# Fitting an antibody Fv to a PadR family regulator

How can a binder cover aromatic and aliphatic side chains while satisfying the charges beside them? This site on a PadR family transcriptional regulator from a Xanthomonadales bacterium posed that problem: its two strands mixed nonpolar surface with arginines, and a polar, acidic loop joined them.

Target sequence: MGLAVIPGTLEMLALKAISLGPEHGFGVLQRIQACSGDVLQVEQGALYPALHRLEAQGWVEASWGISDNNRRAKYYAITAAGQQRLSSEASQWRGLVEATSRVLDSLAETGSMATGATR

Starting Fv: VH: EVQLVESGAEVKKPGASVKVSCKASGYDFLSYPIHWVRQAPGQRLEWMGWILIKFGVTKYSQKFQDRVTITRDTSASTAYMELSSLRSEDTAIYYCARDEDYDPETPSEDEYVPLYYWGQGTLVTVSS VL: QSALTQPASVSGSPGQSITISCTGTSSNIGGYDGVSWFQQHPGKAPKLMLYDVSKRPSGVSSRFSGSKSGNTASLTISGLQAEDEADYYCSSPLPDARWVFGGGTKLTVL

Co-folded model of the target and the binder:
């Protein structure tokens, strides 16, 4: 019963997951899914390019470490610039959710032909 | 050459703590995890944990997780293992160890060699 | 975490081959290819002899070979020499980036 990640939000979700503590790539995937209550389904093929882009922008930095499968794996940690980016992206997302929800929650007035929905 | 040089032998009383150091040289200290392994006299090796030096990420053995703390000082190229609430059965030689990676820029499973370099060991004696 | 099971001791004569077993479970030896073997002479730190079941680090003699079948890994030393007399430990990965060692085997060269 999983939901696909909305296009364009994966970098924000990955950045949030990394902000909770340094973690390797598959661990980041697992953290996104667990934090969503296993509702979001994240594809590895989409996540690793997103991690590469976050690193290229300087929003995360990387170091080689040991994965949960006892192999060499790249760990990511959020940078100060990454924290600022995350705060901005999260604020914009929450604003979009609020605005979209107002449209969806609009009600027609009953018994009055007043000026349409107030929302 | 890669070298791991540990601090000198220690004698401690039960209930105390000990902090063993492992000074690394001959490589980029930030690029490789450090493991800690101990060996009581005449006993088997016991893996205690590792630290990812750059970010300070640690993983501990379930046996030791309540009493061990692994840290590092990146400016001194030194890792530390601290074991608290010492008991007589903690008398052991404590080793630090480092993995090998023949291609640190593009590591692969075939080039990863765990526990390749070892310190000389630090004897910790716990006695009343 | 229980230690991997090794025989307490094995012995052989110069020139012979011997095999040391290392038995675990499907949660360690059986589930991973990262089995290693260490040689330890008295008073010395361990030395890595094999990793990933059968791979030799640079400088380790081809007399040392390794294999794995199911939950049991094996170290074979051919052409035994006096300097092979030592303690030998296996190790395996565990889940969640942890490791476990075997109980060790004392090899005596008679």

All structures and binding changes here were predicted computationally, not measured. Numbering is sequential along each chain. Binder residues carry VH or VL, and unprefixed residues belong to the target.

At the start, VH Phe55 lay across Pro22, Glu61 to Ser63, and Tyr75 to Ala77. VH Pro33, VH Trp50 and VL Trp99 surrounded Ile66, CDR-L3 met Asp68 and Asn70, and binder aspartates paired with Arg71 and Arg72. Each mutant was built on, and compared with, the best design so far, called the baseline.

## VH P107D + Y112Q

Relative to the baseline, VH P107D + Y112Q was predicted to disfavor complex formation. VH Gln112 kept the tyrosine's contact with Arg72, hydrogen-bonded to its backbone and reached Arg71, while VH position 107 still had no lasting partner. VL Ala97 gained a backbone hydrogen bond to Asn70, but VL Trp99 lost its packing there. The added polar contacts did not bring an overall gain.

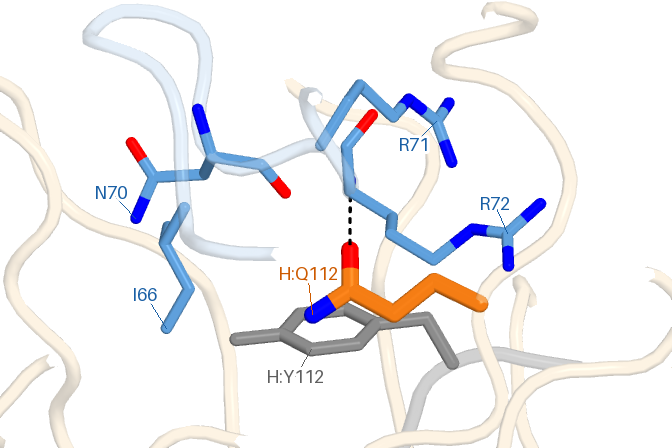
VH Y112Q is shown with the old side chain gray, the new one orange, and target Ile66, Asn70, Arg71 and Arg72 blue. Dashes in these pictures mark polar contacts in a single prediction; the description keeps to bonds found in a majority of the models.

## VH L52Y + VL W99N

Predicted engagement of the target by this mutant waned sharply. VH Leu52 had rested against Gly65 and Tyr75, and VL Trp99 against Ile66 and Asn70. The mutant could not be placed reliably, so crowding by tyrosine and loss of the indole's cover remained only possible causes.

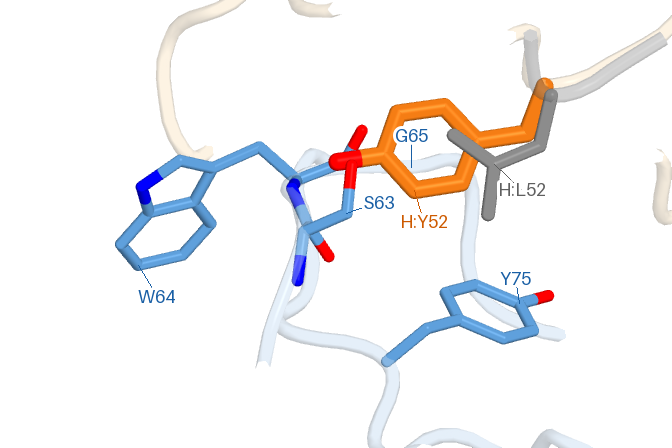
VH L52Y is overlaid on the earlier pose, beside target Ser63, Trp64, Gly65 and Tyr75.

## VH P33M + F55V + P107L + VL P93V

For this mutant, the computed strength of binding shrank greatly, and no dependable pose emerged. VH Pro33 had touched Ile66 and VL Pro93 had touched Asn70, whereas VH Pro107 had no regular partner. Valine probably could not span the patch under VH Phe55, although its effect was not isolated.

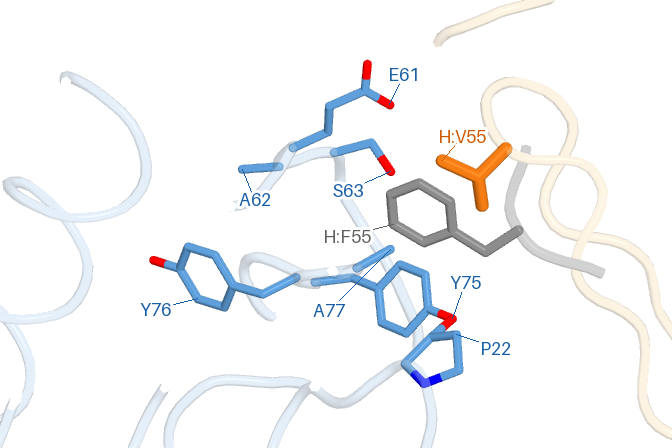
VH F55V is shown with target Pro22, Glu61 to Ser63, and Tyr75 to Ala77.

## VL P93Q + L94S

Due to VL P93Q + L94S, the modelled interaction was severely undermined, leaving the pose uncertain. Both original residues had met Asn70, the proline by packing and the leucine through its backbone. Serine retains that backbone, so altered loop shape was a plausible explanation.

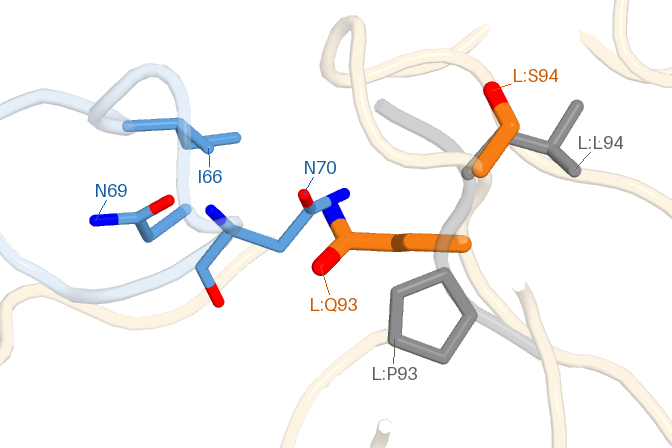
VL P93Q + L94S is overlaid on the earlier pose, beside target Ile66, Asn69 and Asn70.

## VH L30Y + VL D96R

Relative to the baseline, this pair was predicted to disfavor binding. VL Arg96 removed a like-charge approach to Asp68 and kept the backbone hydrogen bond, though the new salt bridge to Asp68 came from VH Lys59. VH position 30 still only grazed Ser63. Losing the contact of VH Pro33 with Ile66 and the bridge from VL Asp52 to Arg71 may have outweighed the gains.

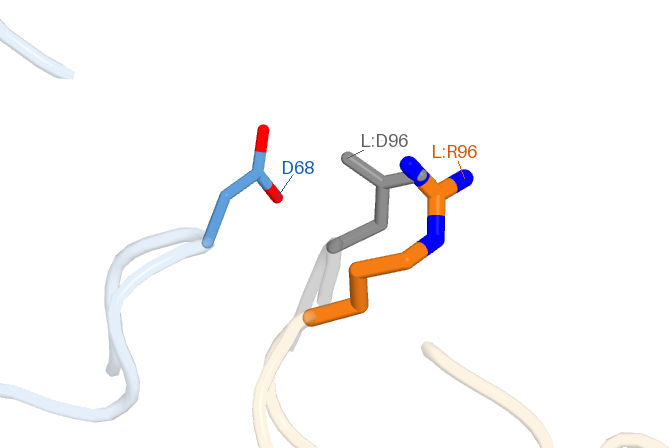
VL D96R is shown beside target Asp68.

## VH F55L + VL D52E

Modelled engagement by this mutant fell steeply, and its placement was unreliable. Leucine lacks the flat face that VH Phe55 had laid on the strands, and glutamate lengthened the VL side chain that had paired with Arg71. Either change could have spoiled the fit despite conserving hydrophobicity or charge.

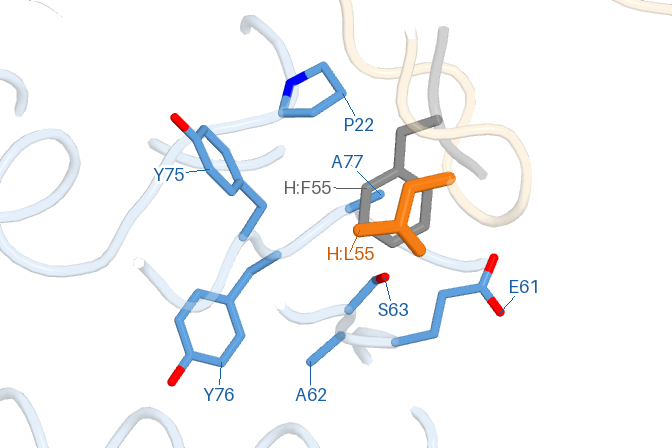
VH F55L is shown with target Pro22, Glu61 to Ser63, and Tyr75 to Ala77.

## VH S31Y + Y32Q + D101Y + VL D33Q

For this mutant, expected binding strength dropped greatly, with no trustworthy structure to inspect. Tyrosine could not replace the salt bridge from VH Asp101 to Arg72, which offered one possible cause. The other replaced residues had made only glancing or inconsistent contact.

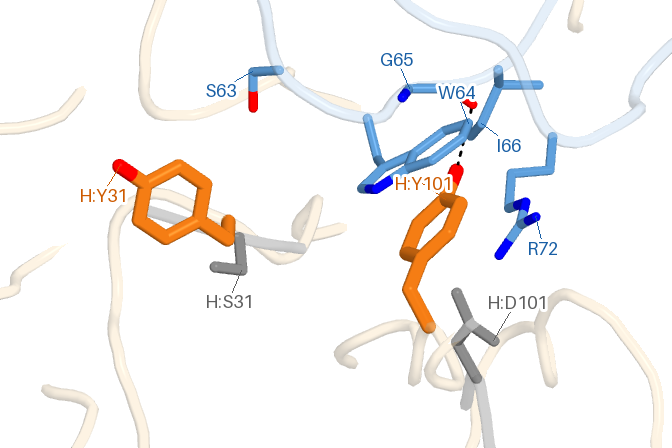
VH D101Y + S31Y is shown with target Ser63 to Ile66 and Arg72.

## VH S31F + VL A97G

Due to this pair, the predicted interaction was reinforced, and the mutant became the baseline. VL Ala97 had skimmed the target loop, whereas VL Gly97 made a backbone-to-backbone hydrogen bond with Asp68, perhaps allowed by glycine's conformational freedom. VH Phe31 found no stable partner where serine had brushed Trp64. Elsewhere, VH Tyr102 reached Trp64 and VL Asp52 lost its bridge to Arg71. Neither substitution was tested alone.

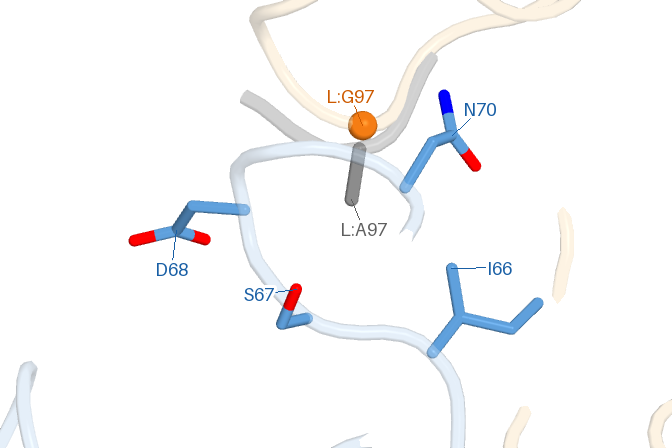
VL A97G is shown with target Ile66, Ser67, Asp68 and Asn70.

## VH F55W + Y112I + VL G31K + G97A

Relative to the new baseline, this set was predicted to strongly disfavor complex formation, and the pose was unresolved. It enlarged the ring at VH position 55, removed the glycine bonded to Asp68 and put a lysine where VL Gly31 had grazed the positive Arg71. Any of these might have hurt. VH Tyr112 had only brushed Arg72.

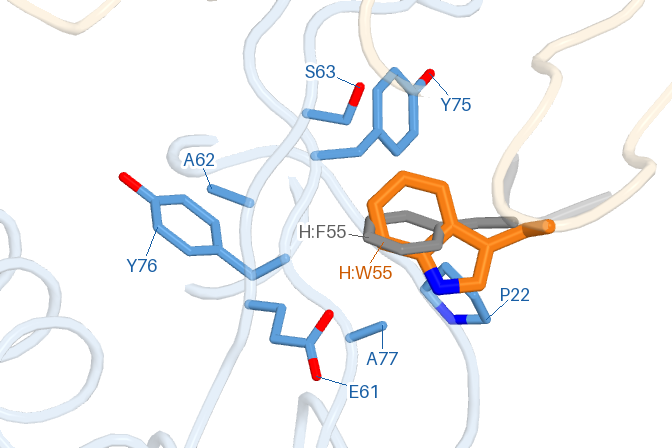
VH F55W is shown with target Pro22, Glu61 to Ser63, and Tyr75 to Ala77.

## VH Y102F + VL D96G

Computed engagement by this mutant waned. VH Tyr102 had contacted Trp64, Gly65, Ile66 and Arg72, but the phenylalanine held none of them consistently. VH Asp103 and VH Pro104 also left Trp64, suggesting that CDR-H3 had shifted, although salt bridges to Arg71 and Arg72 returned. VL Gly96 preserved the backbone bond to Asp68.

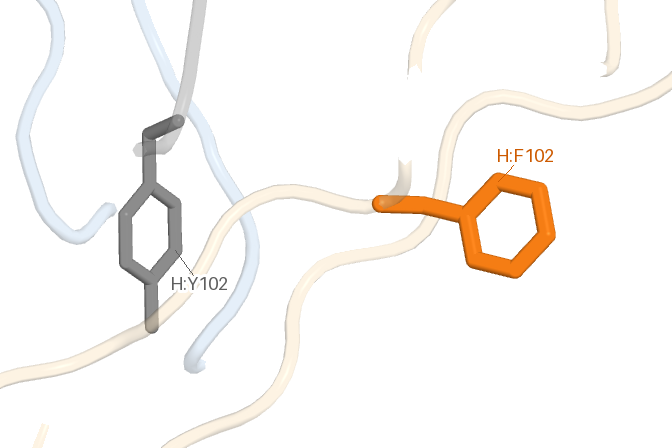
VH Y102F is shown with the old binder overlaid on the new pose and no target residue near enough to draw.

## VH E100R + Y102F + P114T + VL D96G

For this mutant, predicted binding strength grew, and all four substitutions were carried forward. VH Phe102 now lay against Trp64 and Arg72, and VL Gly96 kept its bond to Asp68. VH Phe31 reached Trp64, while salt bridges joined VH Asp99 to Arg72 and VH Lys54 to Glu61.

Only VH E100R + P114T distinguished this mutant from the previous one. Neither position had held the target before, and neither made an attractive contact now: VH Arg100 even approached the like-charged Arg72. The pair's benefit was therefore probably indirect, through the shape of CDR-H3.

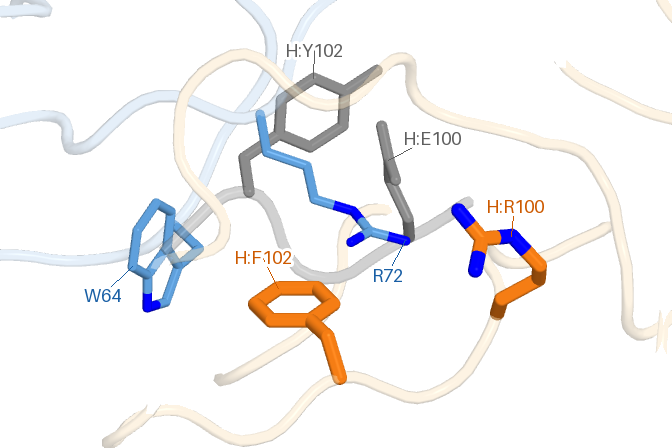
VH Y102F + E100R is shown near target Trp64 and Arg72, with the old binder overlaid on the new pose.

## VH E111W + Y112W

With VH E111W + Y112W, the modelled interaction was essentially undisturbed, and the baseline stayed. VH Trp111 kept the backbone bond to Arg72 but exchanged glutamate's salt bridge for contact with Trp64. VH Trp112 remained against Asn70 and Arg71 without tyrosine's hydrogen bond. Added aromatic packing may have roughly offset the lost polar bonds.

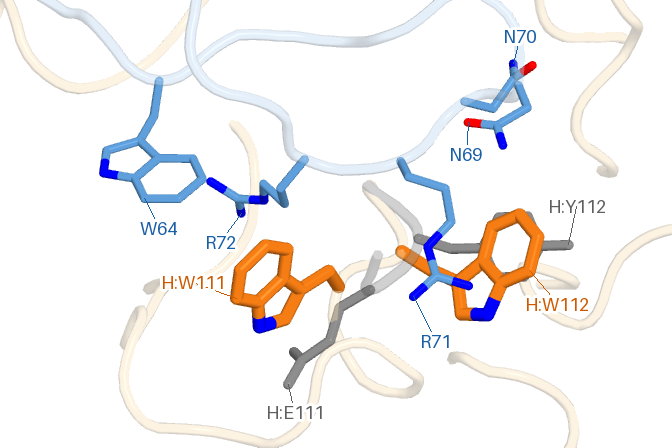
VH E111W + Y112W is shown with target Trp64 and Asn69 to Arg72.

## VH F55I + E109L

Relative to the baseline, this pair was computed to disfavor complex formation. VH Ile55 retained Glu61, Ser63 and Ala77 but lost the ring's reach to Pro22, Ala62, Tyr75 and Tyr76, and the bridge from VH Lys54 to Glu61 broke. VH Leu109 stayed on Trp64 and added a backbone bond to Arg71, making the shrunken CDR-H2 footprint the likelier cause.

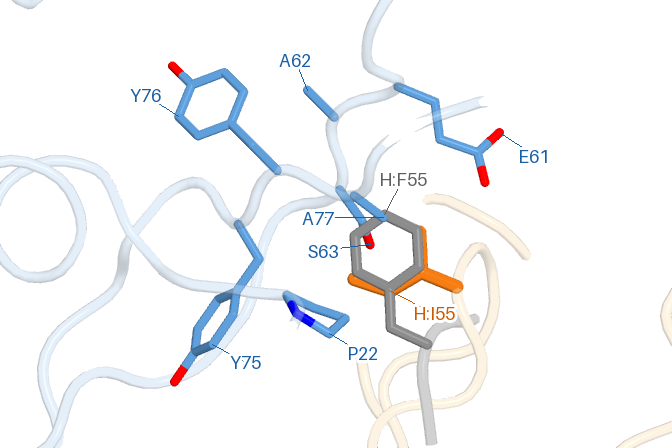
VH F55I is shown with target Pro22, Glu61 to Ser63, and Tyr75 to Ala77.

## VH P107A + Y112P

Predicted engagement by this mutant intensified, making it the baseline. VH Ala107 settled against Trp64, which the proline had not held. VH Pro112 kept contact with Arg71 but gave up tyrosine's hydrogen bond and its contact with Asn70. Nearby, VH Pro104 gained a backbone bond to Trp64, and VH Asp110 a salt bridge to Arg71. Because proline restricts the backbone, relocating it may have shaped the loop to suit these partners.

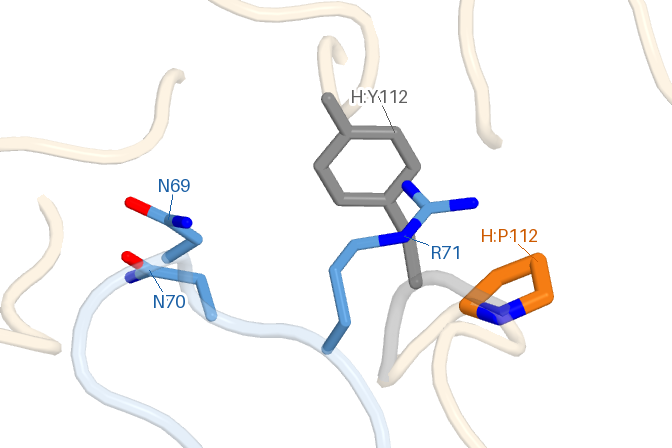
VH Y112P is shown with target Asn69, Asn70 and Arg71.

## VH L52M + F55Y

Due to this pair, the predicted interaction was severely undermined. VH Met52 added Ser63 and Trp64 to leucine's contacts, while VH Tyr55 lost Tyr76 but hydrogen-bonded to the Glu61 backbone. VH Lys54 lost its bond to Ala62, and VH Glu111 its bridge to Arg72. These mixed changes did not explain so large a decline.

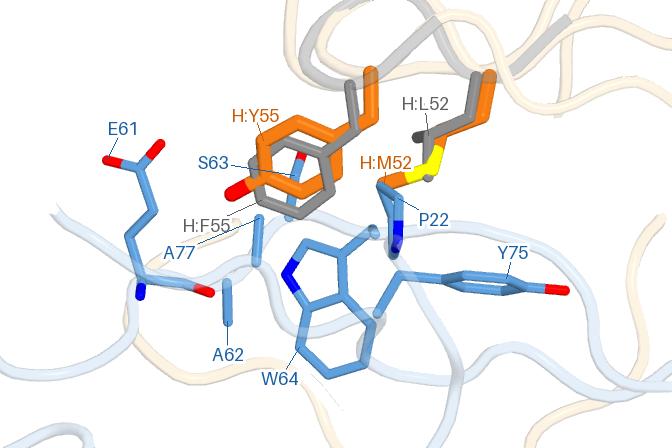
VH L52M + F55Y is shown with target Pro22, Glu61 to Trp64, Tyr75 and Ala77.

## The resulting design

The best design carried VH S31F + E100R + Y102F + P107A + Y112P + P114T and VL D96G + A97G. It was predicted to bind far better than the starting Fv, with a confidently modelled interface.

Final Fv: VH: EVQLVESGAEVKKPGASVKVSCKASGYDFLFYPIHWVRQAPGQRLEWMGWILIKFGVTKYSQKFQDRVTITRDTSASTAYMELSSLRSEDTAIYYCARDRDFDPETASEDEPVTLYYWGQGTLVTVSS VL: QSALTQPASVSGSPGQSITISCTGTSSNIGGYDGVSWFQQHPGKAPKLMLYDVSKRPSGVSSRFSGSKSGNTASLTISGLQAEDEADYYCSSPLPGGRWVFGGGTKLTVL

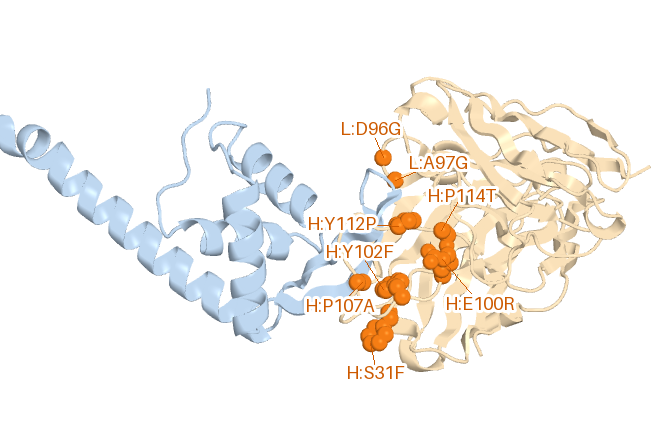
The final complex is shown with the target pale blue, the binder pale orange and the substituted side chains as orange spheres.

## What this target wants from a binder

On the strands, the predictions favored phenylalanine at VH position 55 and leucine at VH position 52, with VH Pro33, VH Trp50 and VL Trp99 providing nonpolar cover for Ile66. At the target loop, they favored backbone hydrogen bonds, from VL Gly96 and VL Gly97 to Asp68 and from VL Arg98 to Asn70, with VL Pro93 retained.

In the favored CDR-H3, VH Phe102 and the small VH Ala107 lay against Trp64, and VH Pro112 and VH Val113 against Arg71. Acidic side chains met the arginines: VH Asp110 paired with Arg71, and VH Asp99 and VH Glu111 with Arg72, although the last was replaceable in a double tryptophan mutant.

The predictions argued against replacing VH Phe55, VH Leu52, VL Pro93 or VL Trp99. Every mutant that did so fared worse, though each also carried other substitutions. They also favored judging CDR-H3 substitutions in combination, since an unfavorable pair became part of an improvement when other positions in that loop changed.